# Mutational analysis of a minibinder against MgrA

The target is MgrA, a bacterial helix-turn-helix transcriptional regulator. The site is largely helical and combines residues near the N-terminus with residues near the C-terminus, forming a hydrophobic surface bordered by charged side chains.

Target sequence: MVDNRKLINQILVELFNHILLLEERNLKTHELKNLSITEVHIIEAVKKVDSPSMGEVASKLMVTVGTLSTSVNRLVQKGYIKNQRSEKDRRVVYLSLTEKGEEAYNIHEAFHDKMISKILSRTSVNDDELLLSSLRKLLDFFESLKI

Starting design, 94 residues: DEAELRRLMGQLLENKAKRAALSAVIKVIEGQVDDVEARLEAAGGSKGLEKELRRLKKKLRKWYGKWIVPADEIFELLFEILQVLVRMVAKENQ

Predicted starting complex, target first:
């Protein structure tokens, strides 16, 4: 009998890598090949974080501010993000999406919507409950990890 | 459950092979696009190179469309396999 725990680990790694591959192909299909996967995830975080300061976005992405700052500077040069220092505290930098950044976000979000729809169309109601329970357990596990 | 897992793994392998073959073709065409783009830039423009670039990009879009079919199946199969494995582990713990 194959070690089911080892196989689960292999499937999770493959799923993660395959999702990244699909995201990359989606960018190429929409002629956004000048964006890396990391850069599109930054665009996503800027859109989704309330009051997206450099610090808040870095915290969401679980990276250092220094690491994020390097990538943000490239995104500013590419025309996807604007930054602006806070008038109240000039050490605080806020991020926002340009019109080009908003379009990139929408393309990425549409891909995720298609991905969710494919999962839901393939499973039954009972399989949906098992899937949701499994995803909940994974989320709880990852949230139990302190970084 | 074990018979279902074996069937799904077989389908996963088949689609991985299809995706790999399509990826190899796409990589060649992407290289051809890159080469024509570099030659076009070096020449400062060329009607013949611009026509060839449009032809290659059209070909590339067609192959992307072929590639997505097994890639989507792999994604769905990985989820299905995960569900089966979770069910099997849950039964073992009862």
């Amino acid at each position: 009998m194959v070690d089911n725990r080892k196989l689960i680990n292999q499937i999770l790694v493959e799923l993660f890598n395959h999702i990244l591959l699909l995201e990359e192909r989606n960018l190429k299909t929409h002629e956004l090949k000048n964006l890396s996967i990391t850069e599109v995830h930054i665009i996503e975080a800027v859109k989704k974080v309330d009051s997206p300061s450099m610090g808040e976005v870095a915290s969401k992405l679980m990276v250092t501010v220094g690491t994020l700052s390097t990538s943000v500077n490239r995104l500013v040069q590419k025309g996807y993000i604007k930054n602006q220092r806070s008038e109240k505290d000039r050490r605080v930098v806020y991020l926002s999406l340009t019109e080009k950044g908003e379009e990139a976000y929408n393309i990425h979000e549409a891909f995720h919507d298609k991905m969710i729809s494919k999962i839901l169309s393939r499973t039954s109601v009972n399989d949906d409950e098992l899937l949701l329970s499994s995803l909940r357990k994974l989320l709880d596990f990852f949230e139990s990890l302190k970084i | 459950d074990e018979a279902e897992l074996r069937r799904l793994m077989g389908q996963l392998l088949e689609n991985k092979a299809k995706r790999a073959a399509l990826s190899a073709v796409i990589k060649v065409i992407e290289g051809q696009v890159d080469d024509v783009e570099a030659r076009l830039e070096a020449a400062g423009g060329s009607k013949g190179l611009e026509k060839e670039l449009r032809r290659l990009k059209k070909k590339l879009r067609k192959w992307y469309g072929k590639w997505i079919v097994p890639a989507d199946e792999i994604f769905e199969l990985l989820f299905e396999i995960l569900q089966v494995l979770v069910r099997m582990v849950a039964k073992e713990n009862q």

All structures and binding outcomes here are computational predictions, not assay results.

In the starting design, binder helix 2 lays F75, L78, F79, I81, L82 and L85 against target residues that include L7, I11, L15, I19 and I119. Binder helix 1 reaches target E14, H18, L21, R25 and K28. Each variant is made from, and compared with, the best design so far, called the parent.

## A71N+L85V

The A71N+L85V variant is predicted to lose much of its affinity for the target. In the parent, the backbone of binder A71 hydrogen-bonds to target H18, and binder L85 rests on target L7 and I8. The variant cannot be placed reliably, so crowding by asparagine and the shorter reach of valine are only possible explanations.

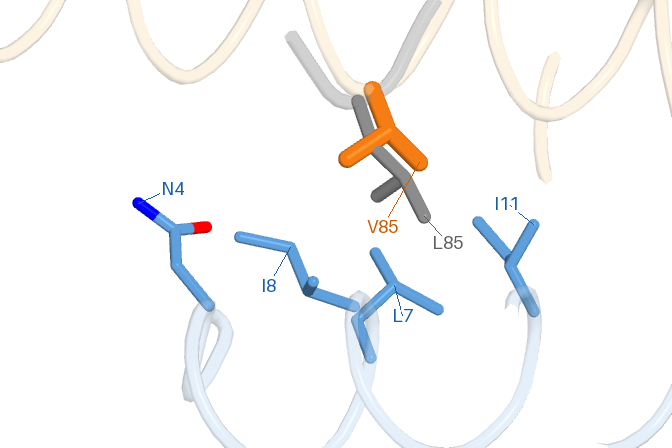
L85V beside target N4, L7, I8 and I11, with the old side chain in gray, the new one in orange and target residues in blue. These views use one predicted model apiece and draw its polar contacts as dashes; a bond that most other predictions lack is treated as absent in the text.

## D72F+E76I

With D72F+E76I, predicted binding falls sharply. Both helix 2 acids give up salt bridges, to target K118 and R122 respectively. Binder F72 spreads over target L22, F111, K114, M115 and K118, and binder I76 meets target K118, I119 and R122, while binder R19 loses its packing. The added nonpolar contact apparently fails to offset these losses.

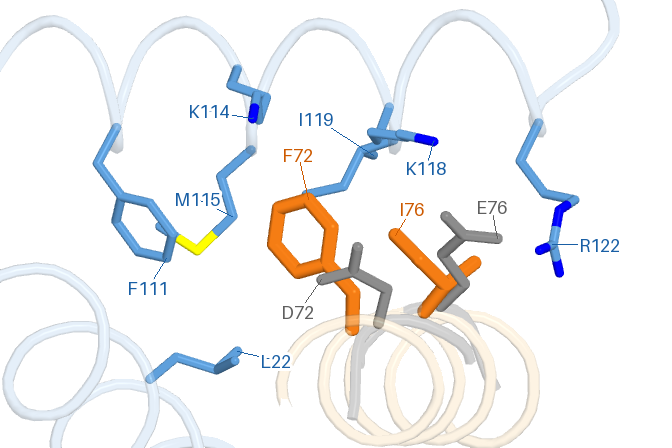
D72F and E76I with target L22, F111, K114, M115, K118, I119 and R122.

## D72H+E92D

The model suggests that D72H+E92D leaves affinity lower than before. Binder H72 still lies against target K118 but forms no salt bridge. At the end of helix 2, the shorter D92 only grazes target N4, losing the hydrogen bond that glutamate makes. Either loss could account for the decline.

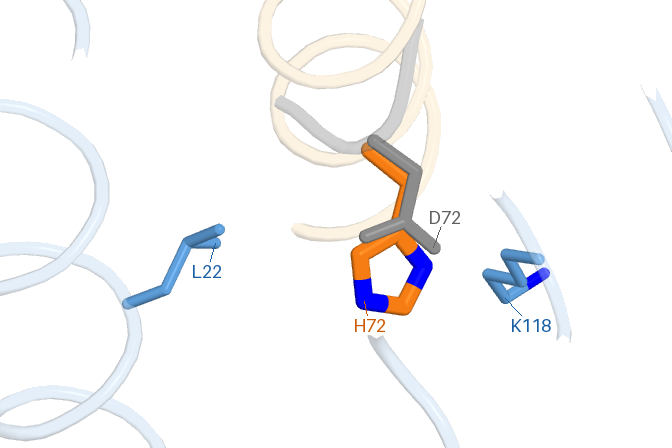
D72H with target L22 and K118.

## R19Y+L85F

For R19Y+L85F, computed affinity is greatly decreased relative to the parent. On helix 1, binder Y19 stays against target H18 but lacks arginine's hydrogen bond to it and its contact with target L21. Binder F85 adds target N4 and I11 to its neighbors, while binder L78 loses target I11. The missing hydrogen bond and packing disturbed by the larger ring are both plausible costs.

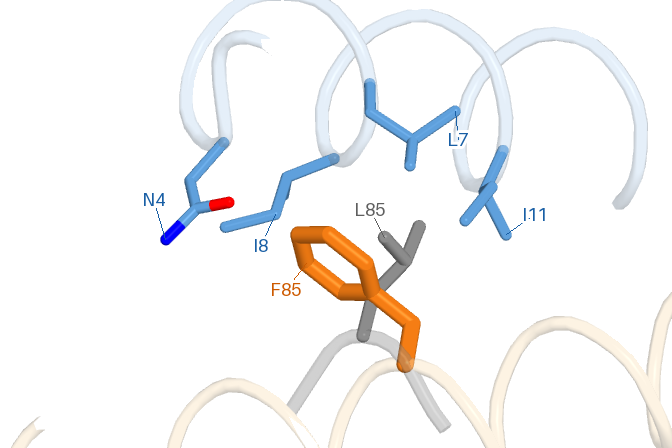
L85F among target N4, L7, I8 and I11.

## E2I+R19N

The predicted effect of E2I+R19N is strongly unfavorable for binding. Binder E2 only brushes target M1, whereas binder R19 engages target H18 and L21. Asparagine may be too short to replace arginine, but no dependable model of this complex is available to confirm it.

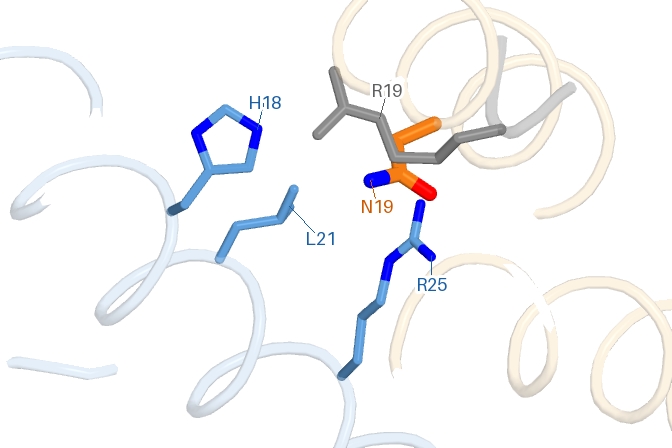
R19N near target H18, L21 and R25.

## E30G+E76D

The E30G+E76D variant is expected to lose substantial affinity. Glycine removes the salt bridge from helix 1 to target K28 and, being flexible, may weaken that helix. Binder D76 keeps both packing and a salt bridge with target R122, but binder E73 loses its bridge to the same residue. Binder K57 also approaches the like-charged target K33, so poorer charge pairing may contribute.

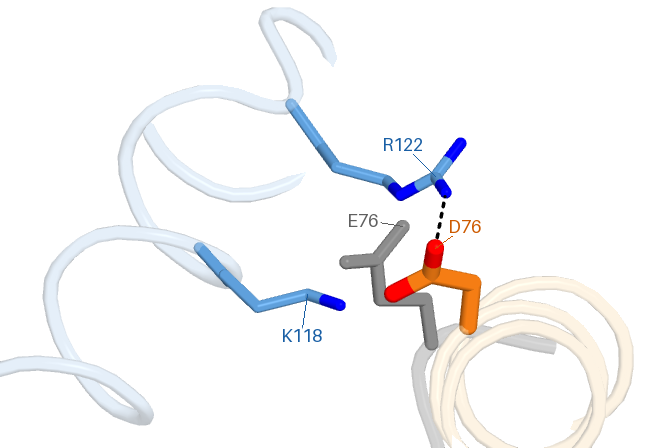
E76D with target K118 and R122.

## E37D+E92P

When E37D+E92P is introduced, modelled binding drops steeply. In the parent, binder E37 on helix 1 scarcely reaches target K33, and binder E92 hydrogen-bonds to target N4. Proline cannot supply that side-chain bond and may distort the end of helix 2, although the variant's binding mode is too uncertain to tell.

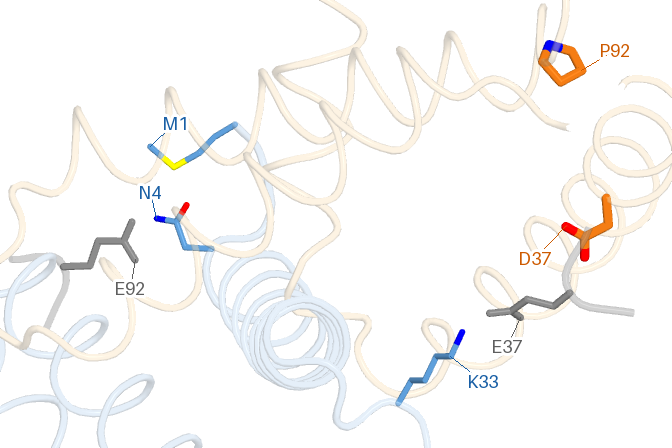
E37D and E92P laid onto the parent's pose, with target M1, N4 and K33.

## E76I+L78Y

The model suggests that E76I+L78Y raises affinity, and this variant becomes the parent. Binder Y78 retains leucine's packing against target I11, E14, L15 and H18 and adds a hydrogen bond to target E14. Tyrosine appears suited to this boundary between nonpolar and charged surface. Binder I76 gives up the salt bridge but stays against target R122. Neither mutation is tested alone, though the presence of E76I here points to D72F as the likelier liability in D72F+E76I.

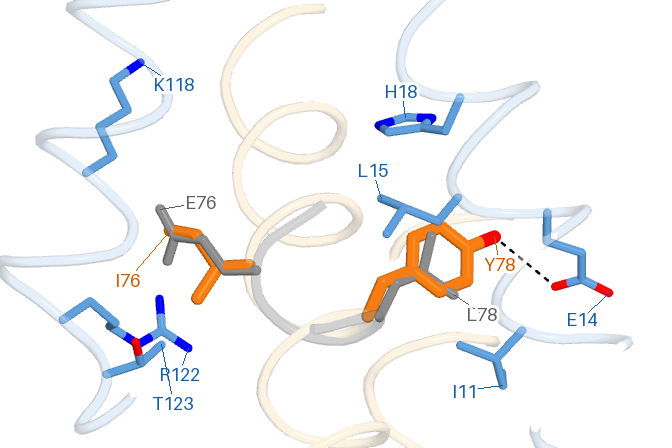
L78Y and E76I with target I11, E14, L15, H18, K118, R122 and T123.

## L85F+R87Y

For L85F+R87Y, predicted affinity is decreased relative to the new parent. Binder F85 contacts target N4 as well as L7 and I8, while binder Y87, like the arginine it replaces, hardly meets target L130. Binder Y78 loses contact with target I11. Position 78 loses this contact in both L85F variants, suggesting that the bulkier ring unsettles packing farther along helix 2.

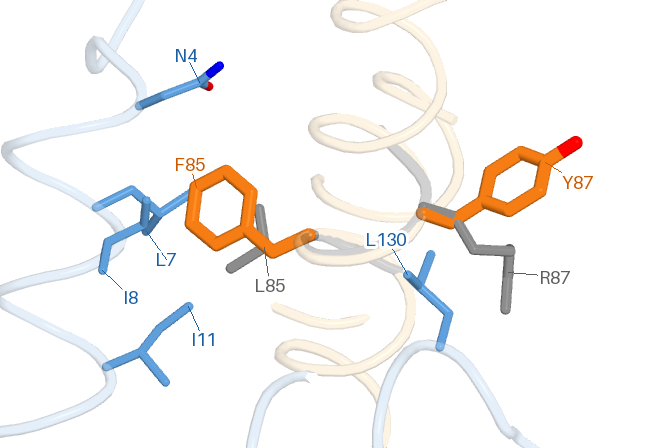
L85F and R87Y with target N4, L7, I8, I11 and L130.

## Y78K+E80W

Y78K+E80W is computed to be highly unfavorable for binding. It removes the tyrosine that bonds to target E14 and the helix 2 glutamate that pairs with target R122. No reliable complex emerges, but placing a charged lysine against target I11 and L15 would plausibly be costly.

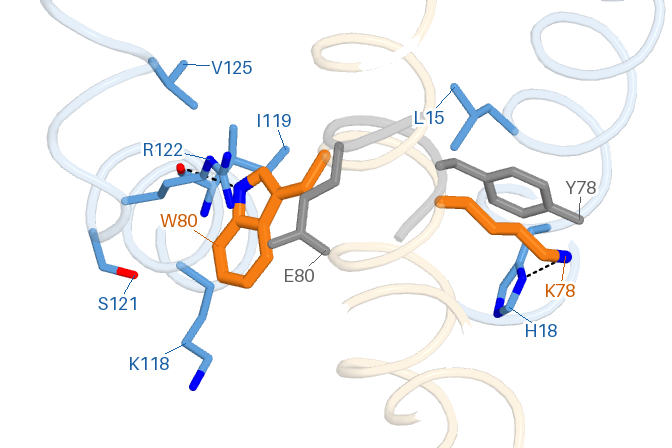
Y78K and E80W with target residues including L15, H18, I119 and R122.

## E37T+W67F

The E37T+W67F variant is predicted to keep about the parent's affinity and is not carried forward. Binder T37 loses the salt bridge that glutamate makes with target K33 in this parent. On helix 2, the smaller F67 holds target L21 and R25 but releases L22. Binder R19 and F75 also lose some packing, while binder I76 and F79 gain some, so the changes may offset one another.

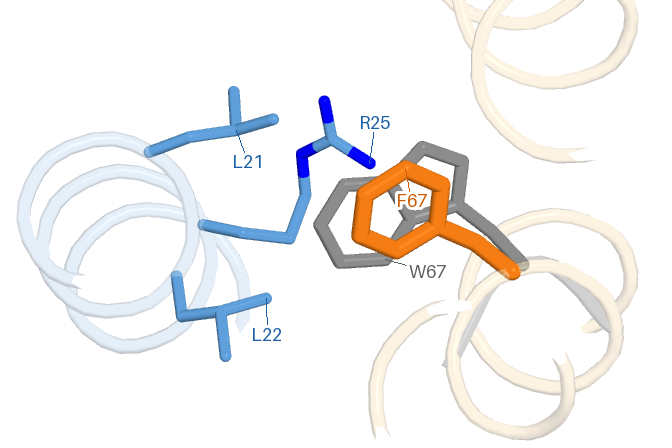
W67F against target L21, L22 and R25.

## E30Y+W67D

With E30Y+W67D, predicted binding goes down markedly. The mutations remove the acid paired with target K28 and the ring covering target L21, L22 and R25. The variant has no trustworthy placement. Since phenylalanine is tolerated at binder position 67, a small acid beside two target leucines is a reasonable suspect, though E30Y may also contribute.

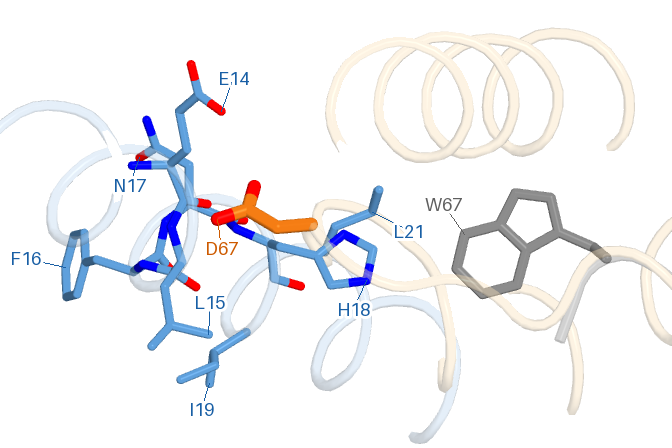
W67D laid onto the parent's pose, with target residues including L15, H18, I19 and L21.

## I76F+E80Q

The model suggests that I76F+E80Q leaves affinity about where it was, and the parent is retained. Binder F76 lies against target R122 and adds T123, whereas binder Q80 loses the salt bridge and finds no lasting partner. The extra packing may balance that loss, or both changes may matter little.

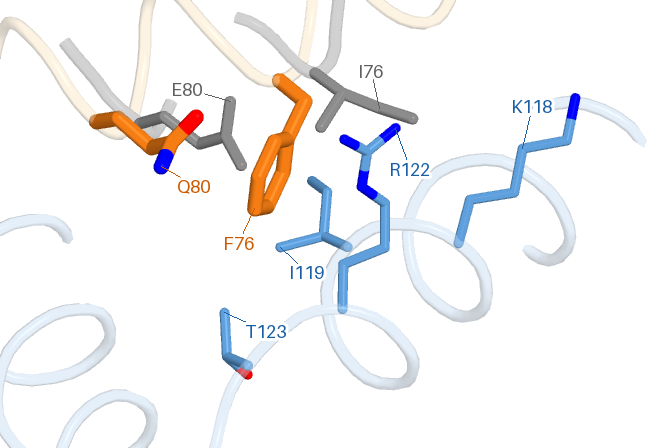
I76F and E80Q with target K118, I119, R122 and T123.

## E80L+Q83D

For E80L+Q83D, computed affinity roughly matches the parent's, and neither mutation is kept. Binder L80 exchanges the salt bridge for a glancing contact with target T123. On the same helix, D83 loses glutamine's hydrogen bonds to target S124 and D128 and sits near the like charge of the latter, while still touching target L131. The contacts do not explain why this costs so little.

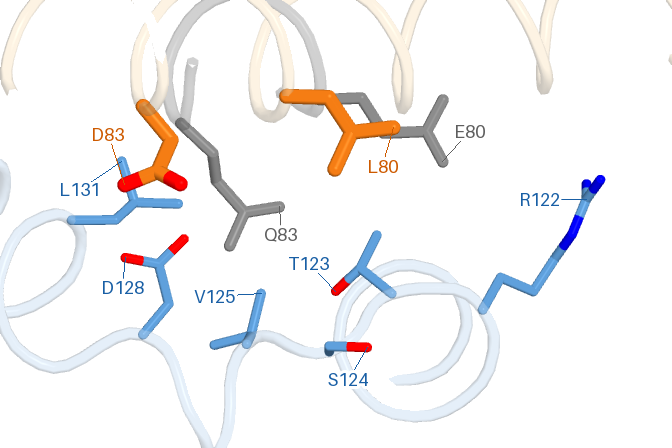
Q83D and E80L with target R122, T123, S124, V125, D128 and L131.

## E30K+E80W

The predicted effect of E30K+E80W is unfavorable for binding. Binder K30 cannot pair with target K28 and makes no stable contact, while binder W80 trades the bridge to target R122 for packing on target T123. Helix 1 also loses contacts through R19, I26 and E37. Because other variants tolerate losing binder E80, the charge reversal is the likelier cause, although tryptophan's bulk cannot be excluded.

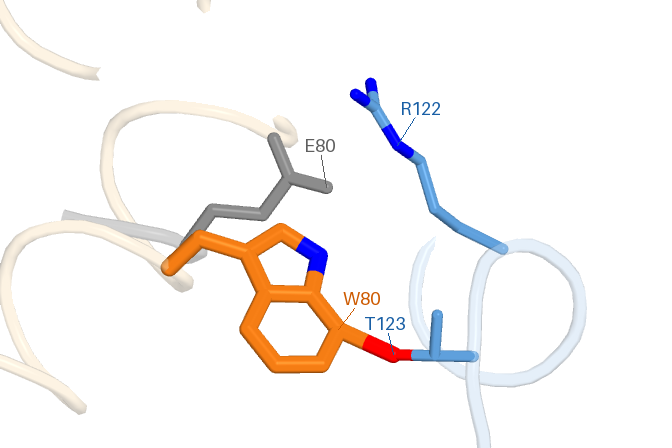
E80W beside target R122 and T123.

## K16L+I74Y

The K16L+I74Y variant is expected to bind far more weakly. In the parent, K16 on helix 1 forms a salt bridge with target E14, and I74 on helix 2 sits against target H18. Leucine removes the charge and tyrosine may crowd the histidine, but the modelled complex is too uncertain to distinguish these effects.

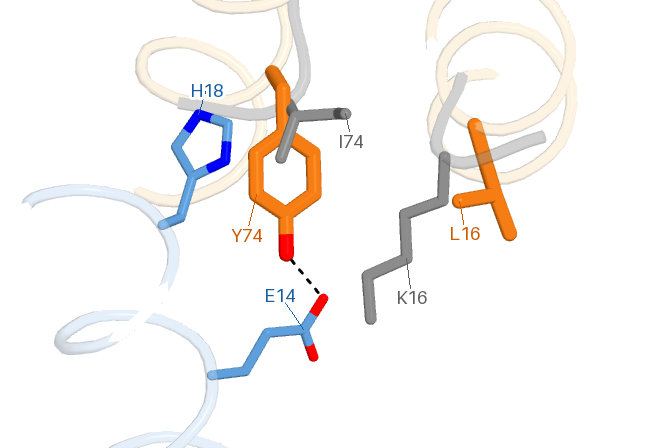
I74Y and K16L with target E14 and H18.

## Y64V+E80R

With Y64V+E80R, predicted binding goes up, and both mutations are carried forward. On helix 2, V64 keeps contact with target R25 but gives up tyrosine's contacts with target K28 and T29. Binder R80 replaces the salt bridge to target R122 with a hydrogen bond to that residue's backbone. Binder I76 and F79 gain packing on target T123 and V125 respectively, while binder I26 loses target R25. Helix 2 may therefore sit more snugly, but neither mutation can be credited alone.

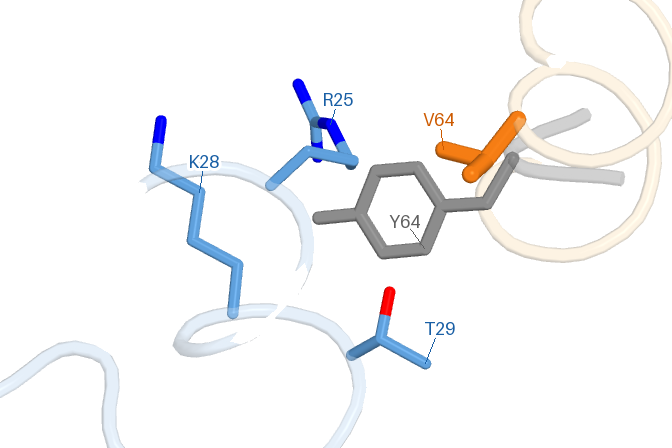
Y64V with target R25, K28 and T29.

## Final design

The best design carries Y64V+E76I+L78Y+E80R. It is predicted to bind far better than the starting design, and its interface is modelled with confidence.

Final sequence: DEAELRRLMGQLLENKAKRAALSAVIKVIEGQVDDVEARLEAAGGSKGLEKELRRLKKKLRKWVGKWIVPADEIFILYFRILQVLVRMVAKENQ

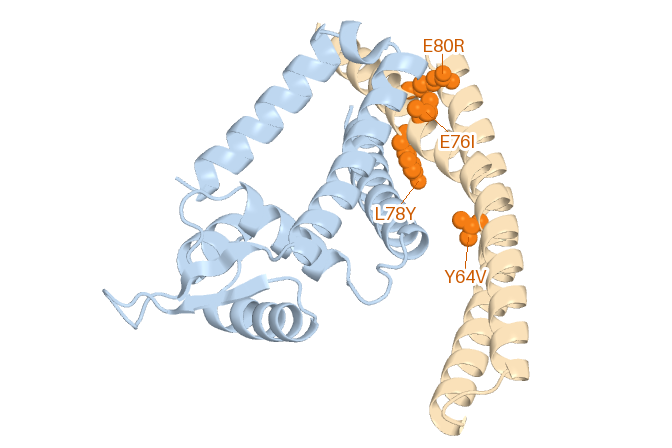
The whole final complex, with the target in pale blue, the binder in pale orange and side chains that differ from the start as orange spheres.

## What the predictions favor against MgrA

The predictions favor a hydrophobic face on binder helix 2. Binder F75 and F79 cover the surface around target L15 and I119, and binder I81, L82 and L85 cover target L7, I8, I11 and L12. Of these binder positions only 85 is varied, and leucine is preferred in the combinations tried. Beside this core, the favored choices are tyrosine at 78, which both packs and hydrogen-bonds to target E14, and an aromatic ring at 67. Valine suffices at 64.

Around the core, the better designs keep specific polar pairs: binder K16 with target E14, binder R19 with target H18, binder E30 with target R25 and K28, binder D72 with target K118, and binder E92 with target N4. The region around target R122 is more permissive. Binder position 76 accepts isoleucine or phenylalanine, and position 80 does not need an acid, with arginine reaching the target backbone in the best design.

The predictions argue against breaking those polar pairs, placing aspartate at binder position 67 or lysine at 78, enlarging positions 71, 74 or 85, and putting glycine or proline at helical contact positions. A larger side chain that touches more of the target does not by itself improve predicted binding. Because every variant carries two mutations, each preference for a single position remains an inference.